The target is a putative secreted protein from Rhodobacterales, or possibly one domain of it: MSDNLTRRHALALTLAAPLVLRLSPAGATPETMRLAIEEFTRGAPVEQAAEGAIELKIPLLVENGNSVPLSVRVTSPMTPEDHVEEVAIFNEVNPLPDTVRFRFTPRSGTARADTRIRLNGTQRVHAVARLSDGRHIETYVHVTVTAPACREV

The starting design is an 88-residue minibinder: EEEFEDPEELYEKLEELIKKGKVKEFAKLMLDQFGVEIEILGEIDGENPVTIQVPLKFKNGKILRLRVRFIFEDGELVDVKILKKEIV

Structure prediction before any mutation:
């Protein structure tokens, strides 16, 4: 009969230990995106890119966000004195605000990458580029994501 | 670390690393030679291809153009493929 008491105490101890202080990520928001950008830039100012300085190409209307093409190119001579060091892609509503980062040097010849990303809903997708002179420039594209609507025949 | 004077030599090293399945060494060599690195941080789940196209000018005037696909699973690089190679 004493075995029942011992088992109850062990069970209570087990249940109490696993529940300690687990915070689930809330997902990206414009505020968490702003903080992620600030971390990437190490607190340096971010300027709006001049027209044509960053080409961020994403379809403006996407029916399914599971595999969205993205192309980014930053205009630069890519010389040792004047080049793009890094381009980071950020989002406002996915589980994490950080998406992908591309690092470049003058030997890369161009600051261009193509990929496919997931978009969990309608949002702005930001590209932030770090330049060799320490400046950061940004642009964004507003992407509308609708629910899947394809019906099979 | 190593500077290549011949685009064919670099290409052959990259292909050797692919054949041996040494994806991290491939990525390091790409970083060392082309200065390109990819970091997956978020919403690219499962097999998410990242394709880059790099022209690398060599001192002898030759240009090595590569179109490279990096394949990630759960943010880790698991495979690489050279989709196209040209020397001009």
């Amino acid at each position: 009969m004493s075995d029942n008491l011992t088992r109850r105490h062990a069970l209570a101890l087990t249940l109490a230990a696993p529940l300690v202080l687990r915070l689930s990520p809330a997902g990206a928001t414009p505020e968490t995106m702003r903080l992620a950008i600030e971390e990437f830039t190490r607190g340096a100012p971010v300027e709006q890119a001049a027209e044509g300085a960053i080409e961020l190409k994403i379809p403006l209307l996407v029916e399914n966000g599971n595999s969205v093409p993205l192309s980014v190119r930053v205009t630069s001579p890519m010389t040792p004195e004047d080049h793009v060091e890094e381009v980071a892609i950020f989002n406002e509503v996915n589980p994490l605000p950080d998406t992908v980062r591309f690092r470049f040097t003058p030997r890369s010849g161009t600051a261009r990458a193509d990929t496919r990303i997931r978009l969990n809903g309608t949002q702005r997708v930001h590209a932030v580029a770090r330049l060799s002179d320490g400046r950061h420039i940004e642009t964004y594209v507003h992407v509308t994501v609708t629910a899947p609507a394809c019906r099979e025949v | 670390e190593e500077e290549f004077e011949d685009p064919e030599e670099l290409y052959e090293k990259l292909e050797e690393l692919i054949k041996k399945g040494k994806v991290k060494e491939f990525a390091k060599l790409m970083l060392d030679q082309f200065g390109v690195e990819i970091e997956i941080l978020g919403e690219i789940d499962g097999e998410n291809p990242v394709t880059i196209q790099v022209p690398l000018k060599f001192k002898n005037g030759k240009i090595l153009r590569l179109r490279v696909r990096f394949i990630f699973e759960d943010g880790e690089l698991v495979d690489v493929k050279i989709l196209k190679k040209e020397i001009v």

The site runs mainly from Asp98 to Arg118 of the target, where two strands, joined by a short helix and loops, present exposed backbone, several arginines and a nonpolar patch around Phe102. Binder residues 37 to 42 pair with the backbone along the first of these strands, the binder's second strand meets the other, and the end of its second helix lies against target Arg107 and Ser108. All structures and changes in binding described here are computed predictions, and none has been measured. Each variant is made from the best design so far, called the parent.

The first variant combines Glu39→Leu and Leu41→His. Glu39, in the binder's first strand, pairs with the backbone of target Arg101 and forms a salt bridge with Arg103, close to the like charge of Glu86. Leu41, in the following loop, rests against target Asp98 and Arg101 and pairs with Thr99. Judged against the parent, the variant's predicted hold is far looser. No reliable bound structure emerges. Losing the salt bridge may contribute, but the two substitutions cannot be separated.

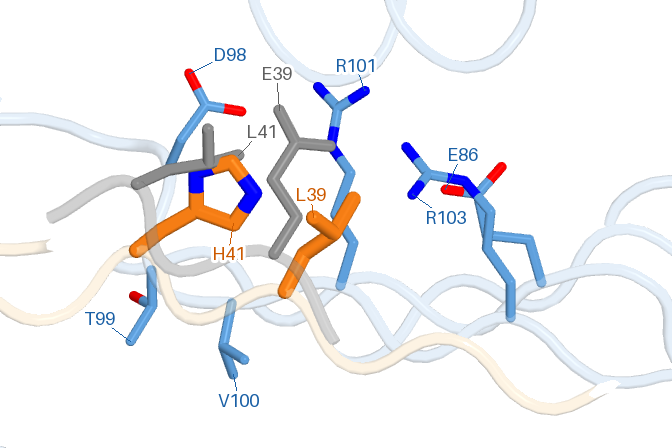
Glu39→Leu and Leu41→His laid onto the parent's pose near target Glu86, Asp98, Arg101 and Arg103, with old side chains gray, new ones orange and target residues blue. Each close-up shows one of several predicted models, with close polar atoms joined by dashes; a bond that most other predictions lack is treated as absent in the text.

Leu41→Lys alone replaces the nonpolar side chain lying against target Asp98 and Arg101. The modelled grip is tighter than before, and this variant becomes the parent. Lysine keeps those contacts and the backbone pairing, and also leans on target Thr99, although binder Ile40 eases away from target Val100. Its long chain and charged tip may suit the surface near Asp98 well enough to offset the nearby positive charge of Arg101.

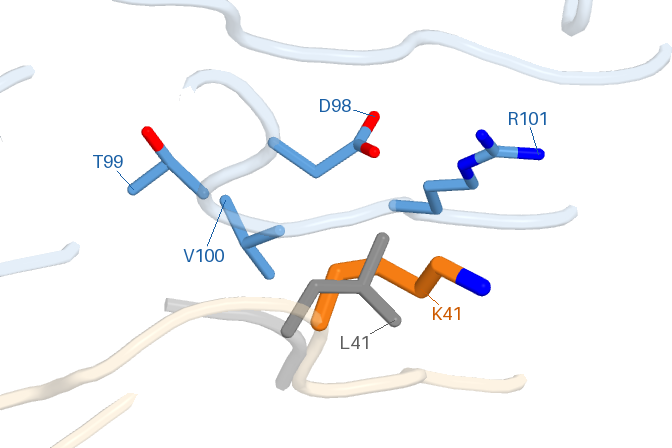
Leu41→Lys beside target Asp98, Thr99, Val100 and Arg101.

Phe34→Asn changes the end of the second helix, where the backbone forms hydrogen bonds with target Ser108. Binding is expected to be far weaker than the parent's. The variant cannot be placed on the target with confidence. Since the original bonds come from the main chain, the aromatic ring may serve to hold that stretch of the binder in position.

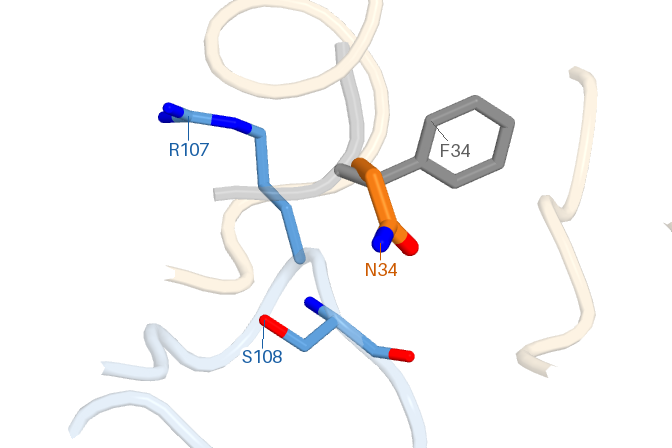
Phe34→Asn laid onto the parent's pose beside target Arg107 and Ser108.

Glu39→Trp removes an acid that, in this parent, lies near target Glu86 and pairs with the backbone of Arg101. The predicted hold is looser than the parent's. Tryptophan preserves the pairing and lies against target Arg103. Relief from the like charge apparently does not repay the loss of a carboxylate between these arginines.

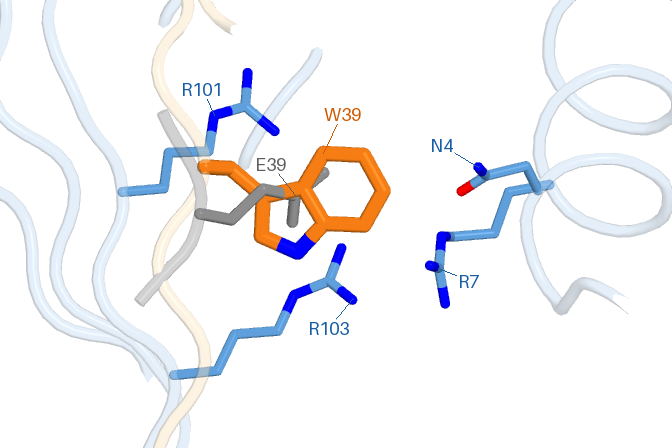
Glu39→Trp with target Asn4, Arg7, Arg101 and Arg103.

Gly35→Gln adds a side chain in the loop after the second helix, where glycine's backbone bonds to target Thr105 and Ser108. The computed grip is far looser than before. Glutamine touches target Thr105 and Arg107 and keeps the Ser108 bond, but backbone pairing with Thr105 disappears, as does that of binder Phe34 and Gly42 with target Ser108 and Thr99. The turn probably needs glycine's small size or conformational freedom.

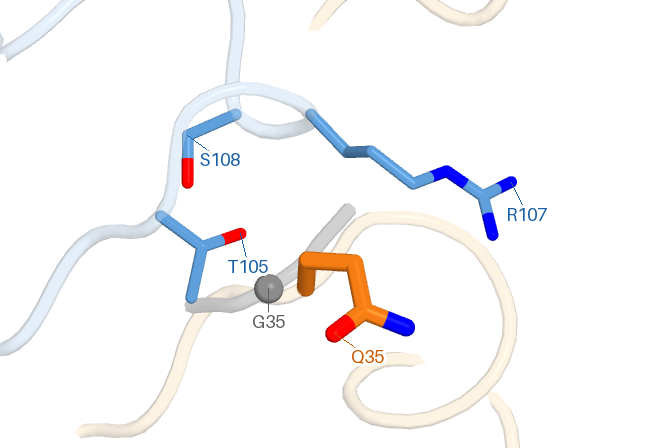
Gly35→Gln beside target Thr105, Arg107 and Ser108.

Gln53→Glu alters a second-strand residue whose backbone bonds to target Thr110. The binder is predicted to be tighter than the parent, and the substitution is carried forward. The backbone bond remains, and the carboxylate forms a salt bridge with target Arg112. Because the two side chains have almost the same shape, the added charge is the likely source of the gain.

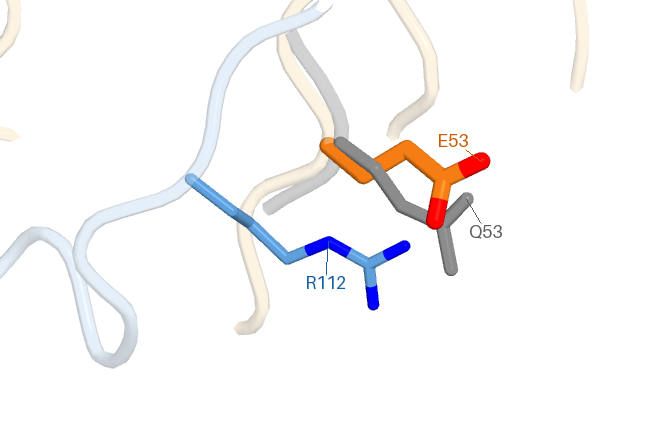
Gln53→Glu beside target Arg112.

Val36→Asp puts an acid in the loop before the first strand, where valine only grazes target Arg103, Phe104 and Ser108. Against the parent, the modelled hold is far looser. No dependable complex is obtained. Even with an arginine nearby, this position may be too sheltered from water to accept a charge.

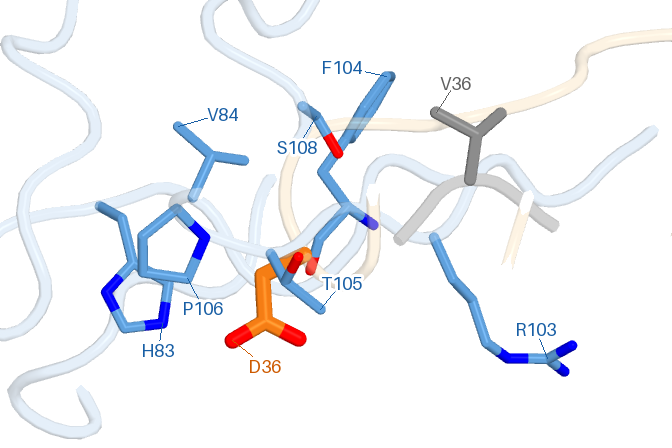
Val36→Asp laid onto the parent's pose near target Arg103, Phe104, Thr105 and Ser108.

Gly35→Tyr places an aromatic ring on the loop residue that bonds to target Thr105 and Ser108. The predicted grip is far looser than before. The bound arrangement is uncertain, but the result agrees with that for glutamine and suggests that this turn has little tolerance for a bulky side chain.

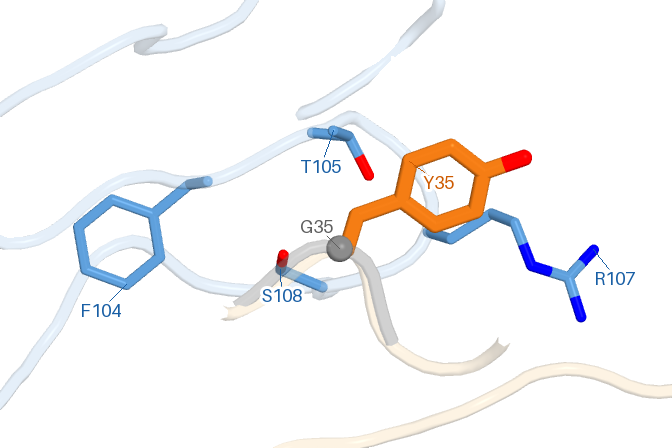
Gly35→Tyr laid onto the parent's pose near target Phe104, Thr105, Arg107 and Ser108.

Pro49→Glu replaces a second-strand proline that rests on target Arg116 and bonds through its backbone to Thr115. Binding is expected to be far weaker than the parent's. Glutamate retains the backbone bond, but loses the contact with Arg116 and forms no salt bridge in its place. The proline ring probably supplies a fit and rigidity that an opposite charge cannot replace.

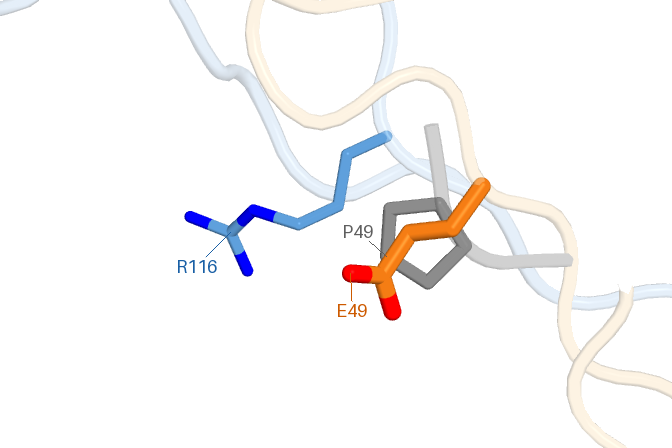
Pro49→Glu beside target Arg116.

Glu39→Trp and Val50→Arg are made together. Glu39 here pairs with target Arg101 and forms a salt bridge with Arg103, while Val50, in the second strand, sits against target Phe102 and Thr115. The variant's computed hold is far looser than the parent's, and its position on the target is unresolved. Removing a salt bridge and putting a charge on a nonpolar patch could both contribute.

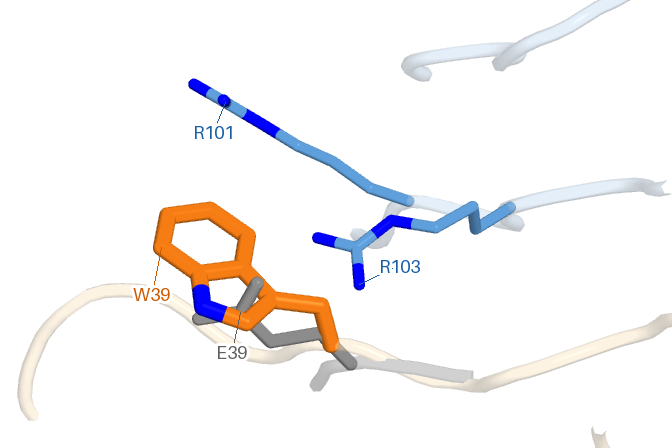
Glu39→Trp beside target Arg101 and Arg103.

Ile38→Leu moves a branch in the first-strand side chain that lies on target Phe102. The modelled grip is far looser than before. There is no trustworthy complex to inspect. As size and nonpolar character are preserved, the likely difference is isoleucine's branching next to the backbone, which favors a strand and may fit the ring more closely.

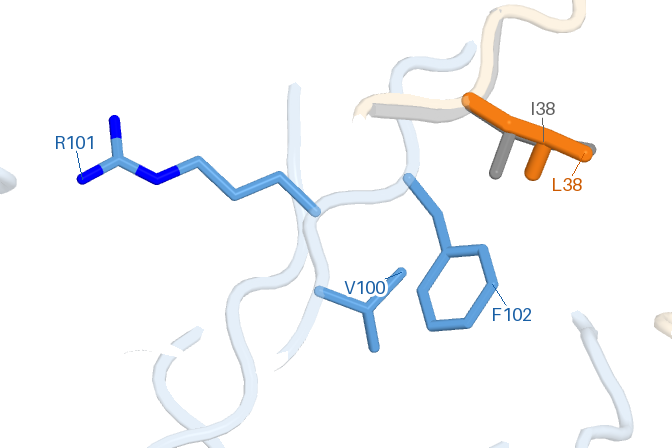
Ile38→Leu with target Val100, Arg101 and Phe102.

Pro55→Gln changes a second-strand residue in contact with target Gly109. The binder is predicted to be tighter, and it becomes the new parent. Gln55 pairs with the backbone of target Ser108, plausibly because it has the amide hydrogen that proline lacks. Other contacts shift too. Binder Phe34 gains a bond to target Thr105, and binder Ile44 settles against target Arg116 and Ile117. Meanwhile binder Gly35 loses its bonds to target Thr105 and Ser108, and binder Gly42 its bond to target Asp98.

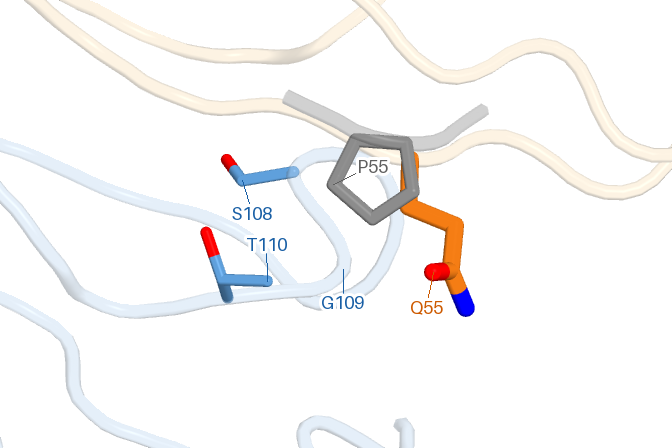
Pro55→Gln beside target Ser108, Gly109 and Thr110.

Val54→Pro alters the neighboring strand position, which only brushes target Ser108 and Thr110. Judged against the parent, the predicted hold is looser. Proline still brushes Ser108 and binder Gly35 recovers its bonds, but binder Ile52 loses contact with target Phe102. The constrained ring may distort the strand, with effects beyond its own position.

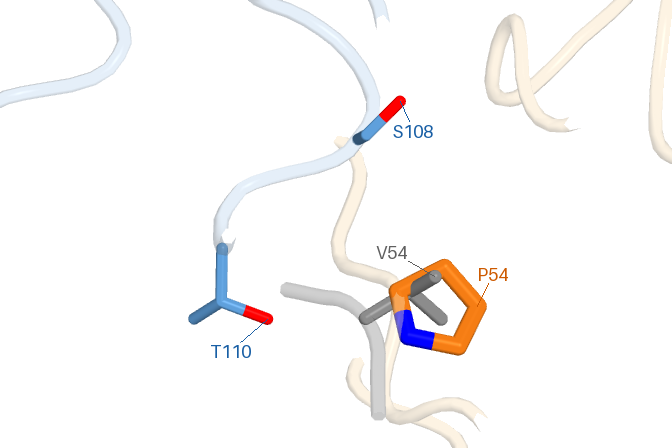
Val54→Pro beside target Ser108 and Thr110.

Asn48→Gln is combined with Phe70→Tyr. Asn48, in the second strand, forms hydrogen bonds with target Thr115 and the backbone of Arg116, and lies against that arginine. Phe70, in the third strand, has no lasting contact with the target. The computed grip is tighter than before, and both substitutions are kept. Gln48 retains only the bond to the Arg116 backbone, and Tyr70 stays out of the interface. Binder Pro49 regains a backbone bond to target Thr115, while binder Asp45, Val50 and Ile52 lose some packing. These contacts do not explain the gain, and neither substitution can be credited alone.

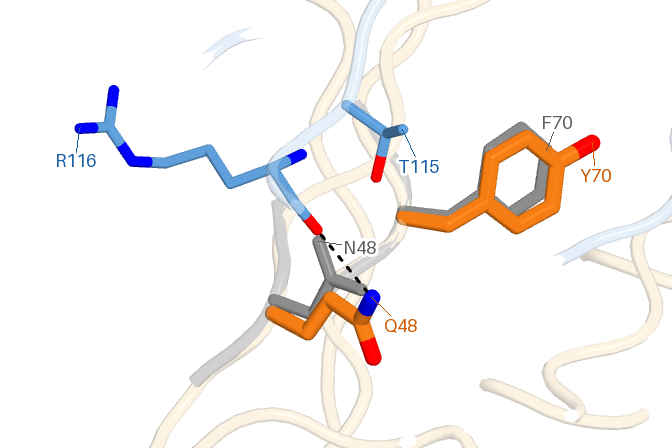
Asn48→Gln and Phe70→Tyr, shown with target Thr115 and Arg116.

Val50→Tyr enlarges a side chain that rests on target Phe102. Binding is expected to be weaker than the parent's. Tyrosine reaches target Val100 and Thr115 as well as Phe102, but binder Ile44 comes away from target Arg116, Ile117 and Arg118. The larger ring seems to gain local contact by displacing the neighboring loop.

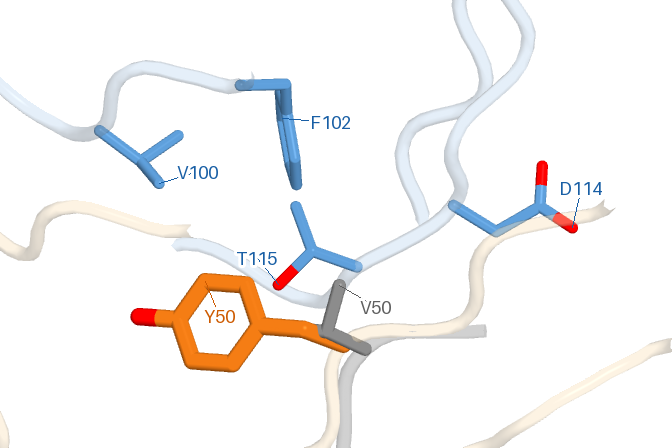
Val50→Tyr among target Val100, Phe102, Asp114 and Thr115.

Leu56→Lys replaces a second-strand leucine that lies against target Arg107. The modelled hold is looser than the parent's. Lysine finds no stable partner on the target, probably because the arginine repels it. A new salt bridge elsewhere, between binder Asp45 and target Arg151, apparently does not make up the difference.

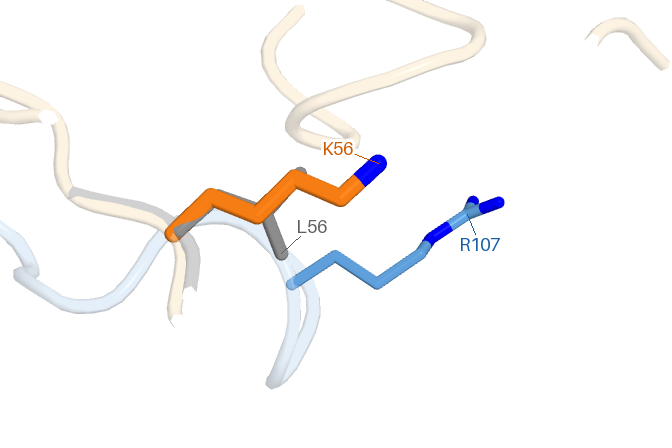
Leu56→Lys beside target Arg107.

Ile40→Asn introduces a polar group in the first strand, where isoleucine makes only glancing contact with target Thr99 and Val100. The predicted grip is far looser than before. Asparagine touches the same residues just as lightly, and binder Lys41 even gains a salt bridge with target Asp98, so the contacts do not account for the loss. Isoleucine may be needed to support the binder's own strand.

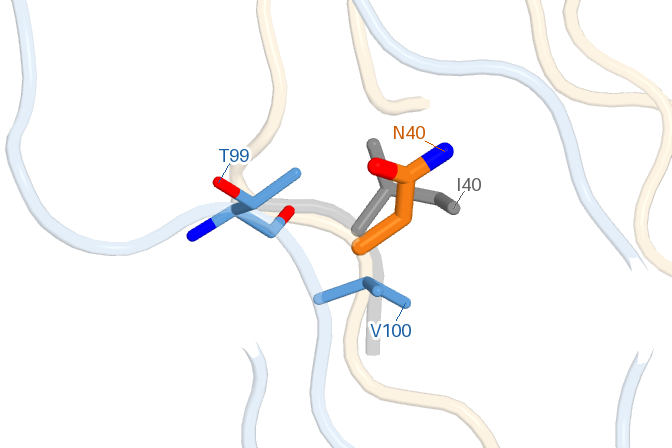
Ile40→Asn beside target Thr99 and Val100.

Val50→Arg, this time alone, replaces the valine lying on target Phe102. The binder is predicted to be far looser than the parent. Arginine leaves the ring, lies against target Thr115, and forms hydrogen bonds with it and with the backbone of Arg116. As with tyrosine, binder Ile44 loses contact with target Arg116 and Ile117. The position appears to suit a compact nonpolar residue, and a positive charge near the target's arginines may add to the cost.

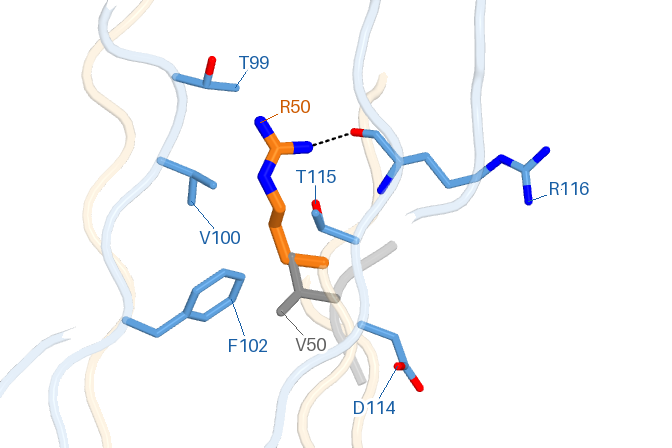
Val50→Arg among target Val100, Phe102, Asp114, Thr115 and Arg116.

The best design carries Leu41→Lys, Asn48→Gln, Gln53→Glu, Pro55→Gln and Phe70→Tyr. It has a confidently modelled interface and is predicted to bind far better than the starting design.

Its sequence is: EEEFEDPEELYEKLEELIKKGKVKEFAKLMLDQFGVEIEIKGEIDGEQPVTIEVQLKFKNGKILRLRVRYIFEDGELVDVKILKKEIV

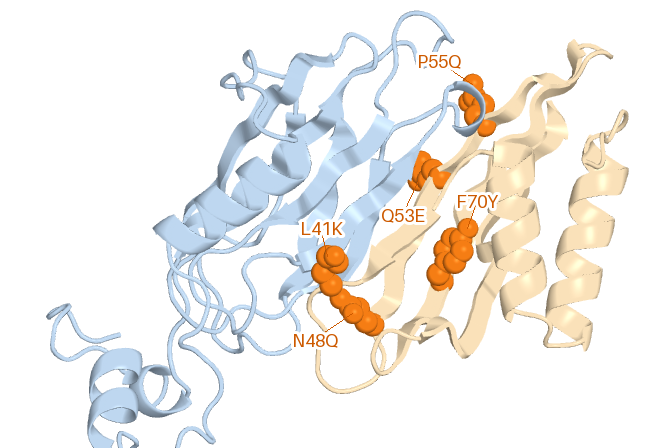
The whole final complex, with the target pale blue, the binder pale orange and the side chains that differ from the start as orange spheres.

Against this target, the predictions favor a binder built on backbone pairing. Binder Glu37, Glu39, Lys41 and Gly42 run along target Arg103, Arg101 and Thr99, binder Thr51 pairs with target Asp114, and binder Phe34 and Gln55 both bond to target Ser108. This arrangement seems to depend on an aromatic residue at binder position 34, glycine at 35, and branched nonpolar residues at 36, 40 and 54, even where their side chains contribute little direct contact. Proline is favored at binder position 49, against target Arg116, but not at 54 or 55.

Among side chains, the predictions favor binder Ile38 and Val50 on target Phe102, binder Leu56 against target Arg107, and binder Ile44 left in place along target residues 116 to 118. Acids at binder positions 37, 39 and 53 complement target Arg103 and Arg112, and lysine suits position 41, near target Asp98. Binder Gln48 and Tyr70 are supported only as a pair. The changes to avoid are added bulk at binder positions 35 and 50, altered branching at 38, loss of the acid at 39, and polar or charged replacements for the nonpolar residues at 34, 36, 40, 50 and 56.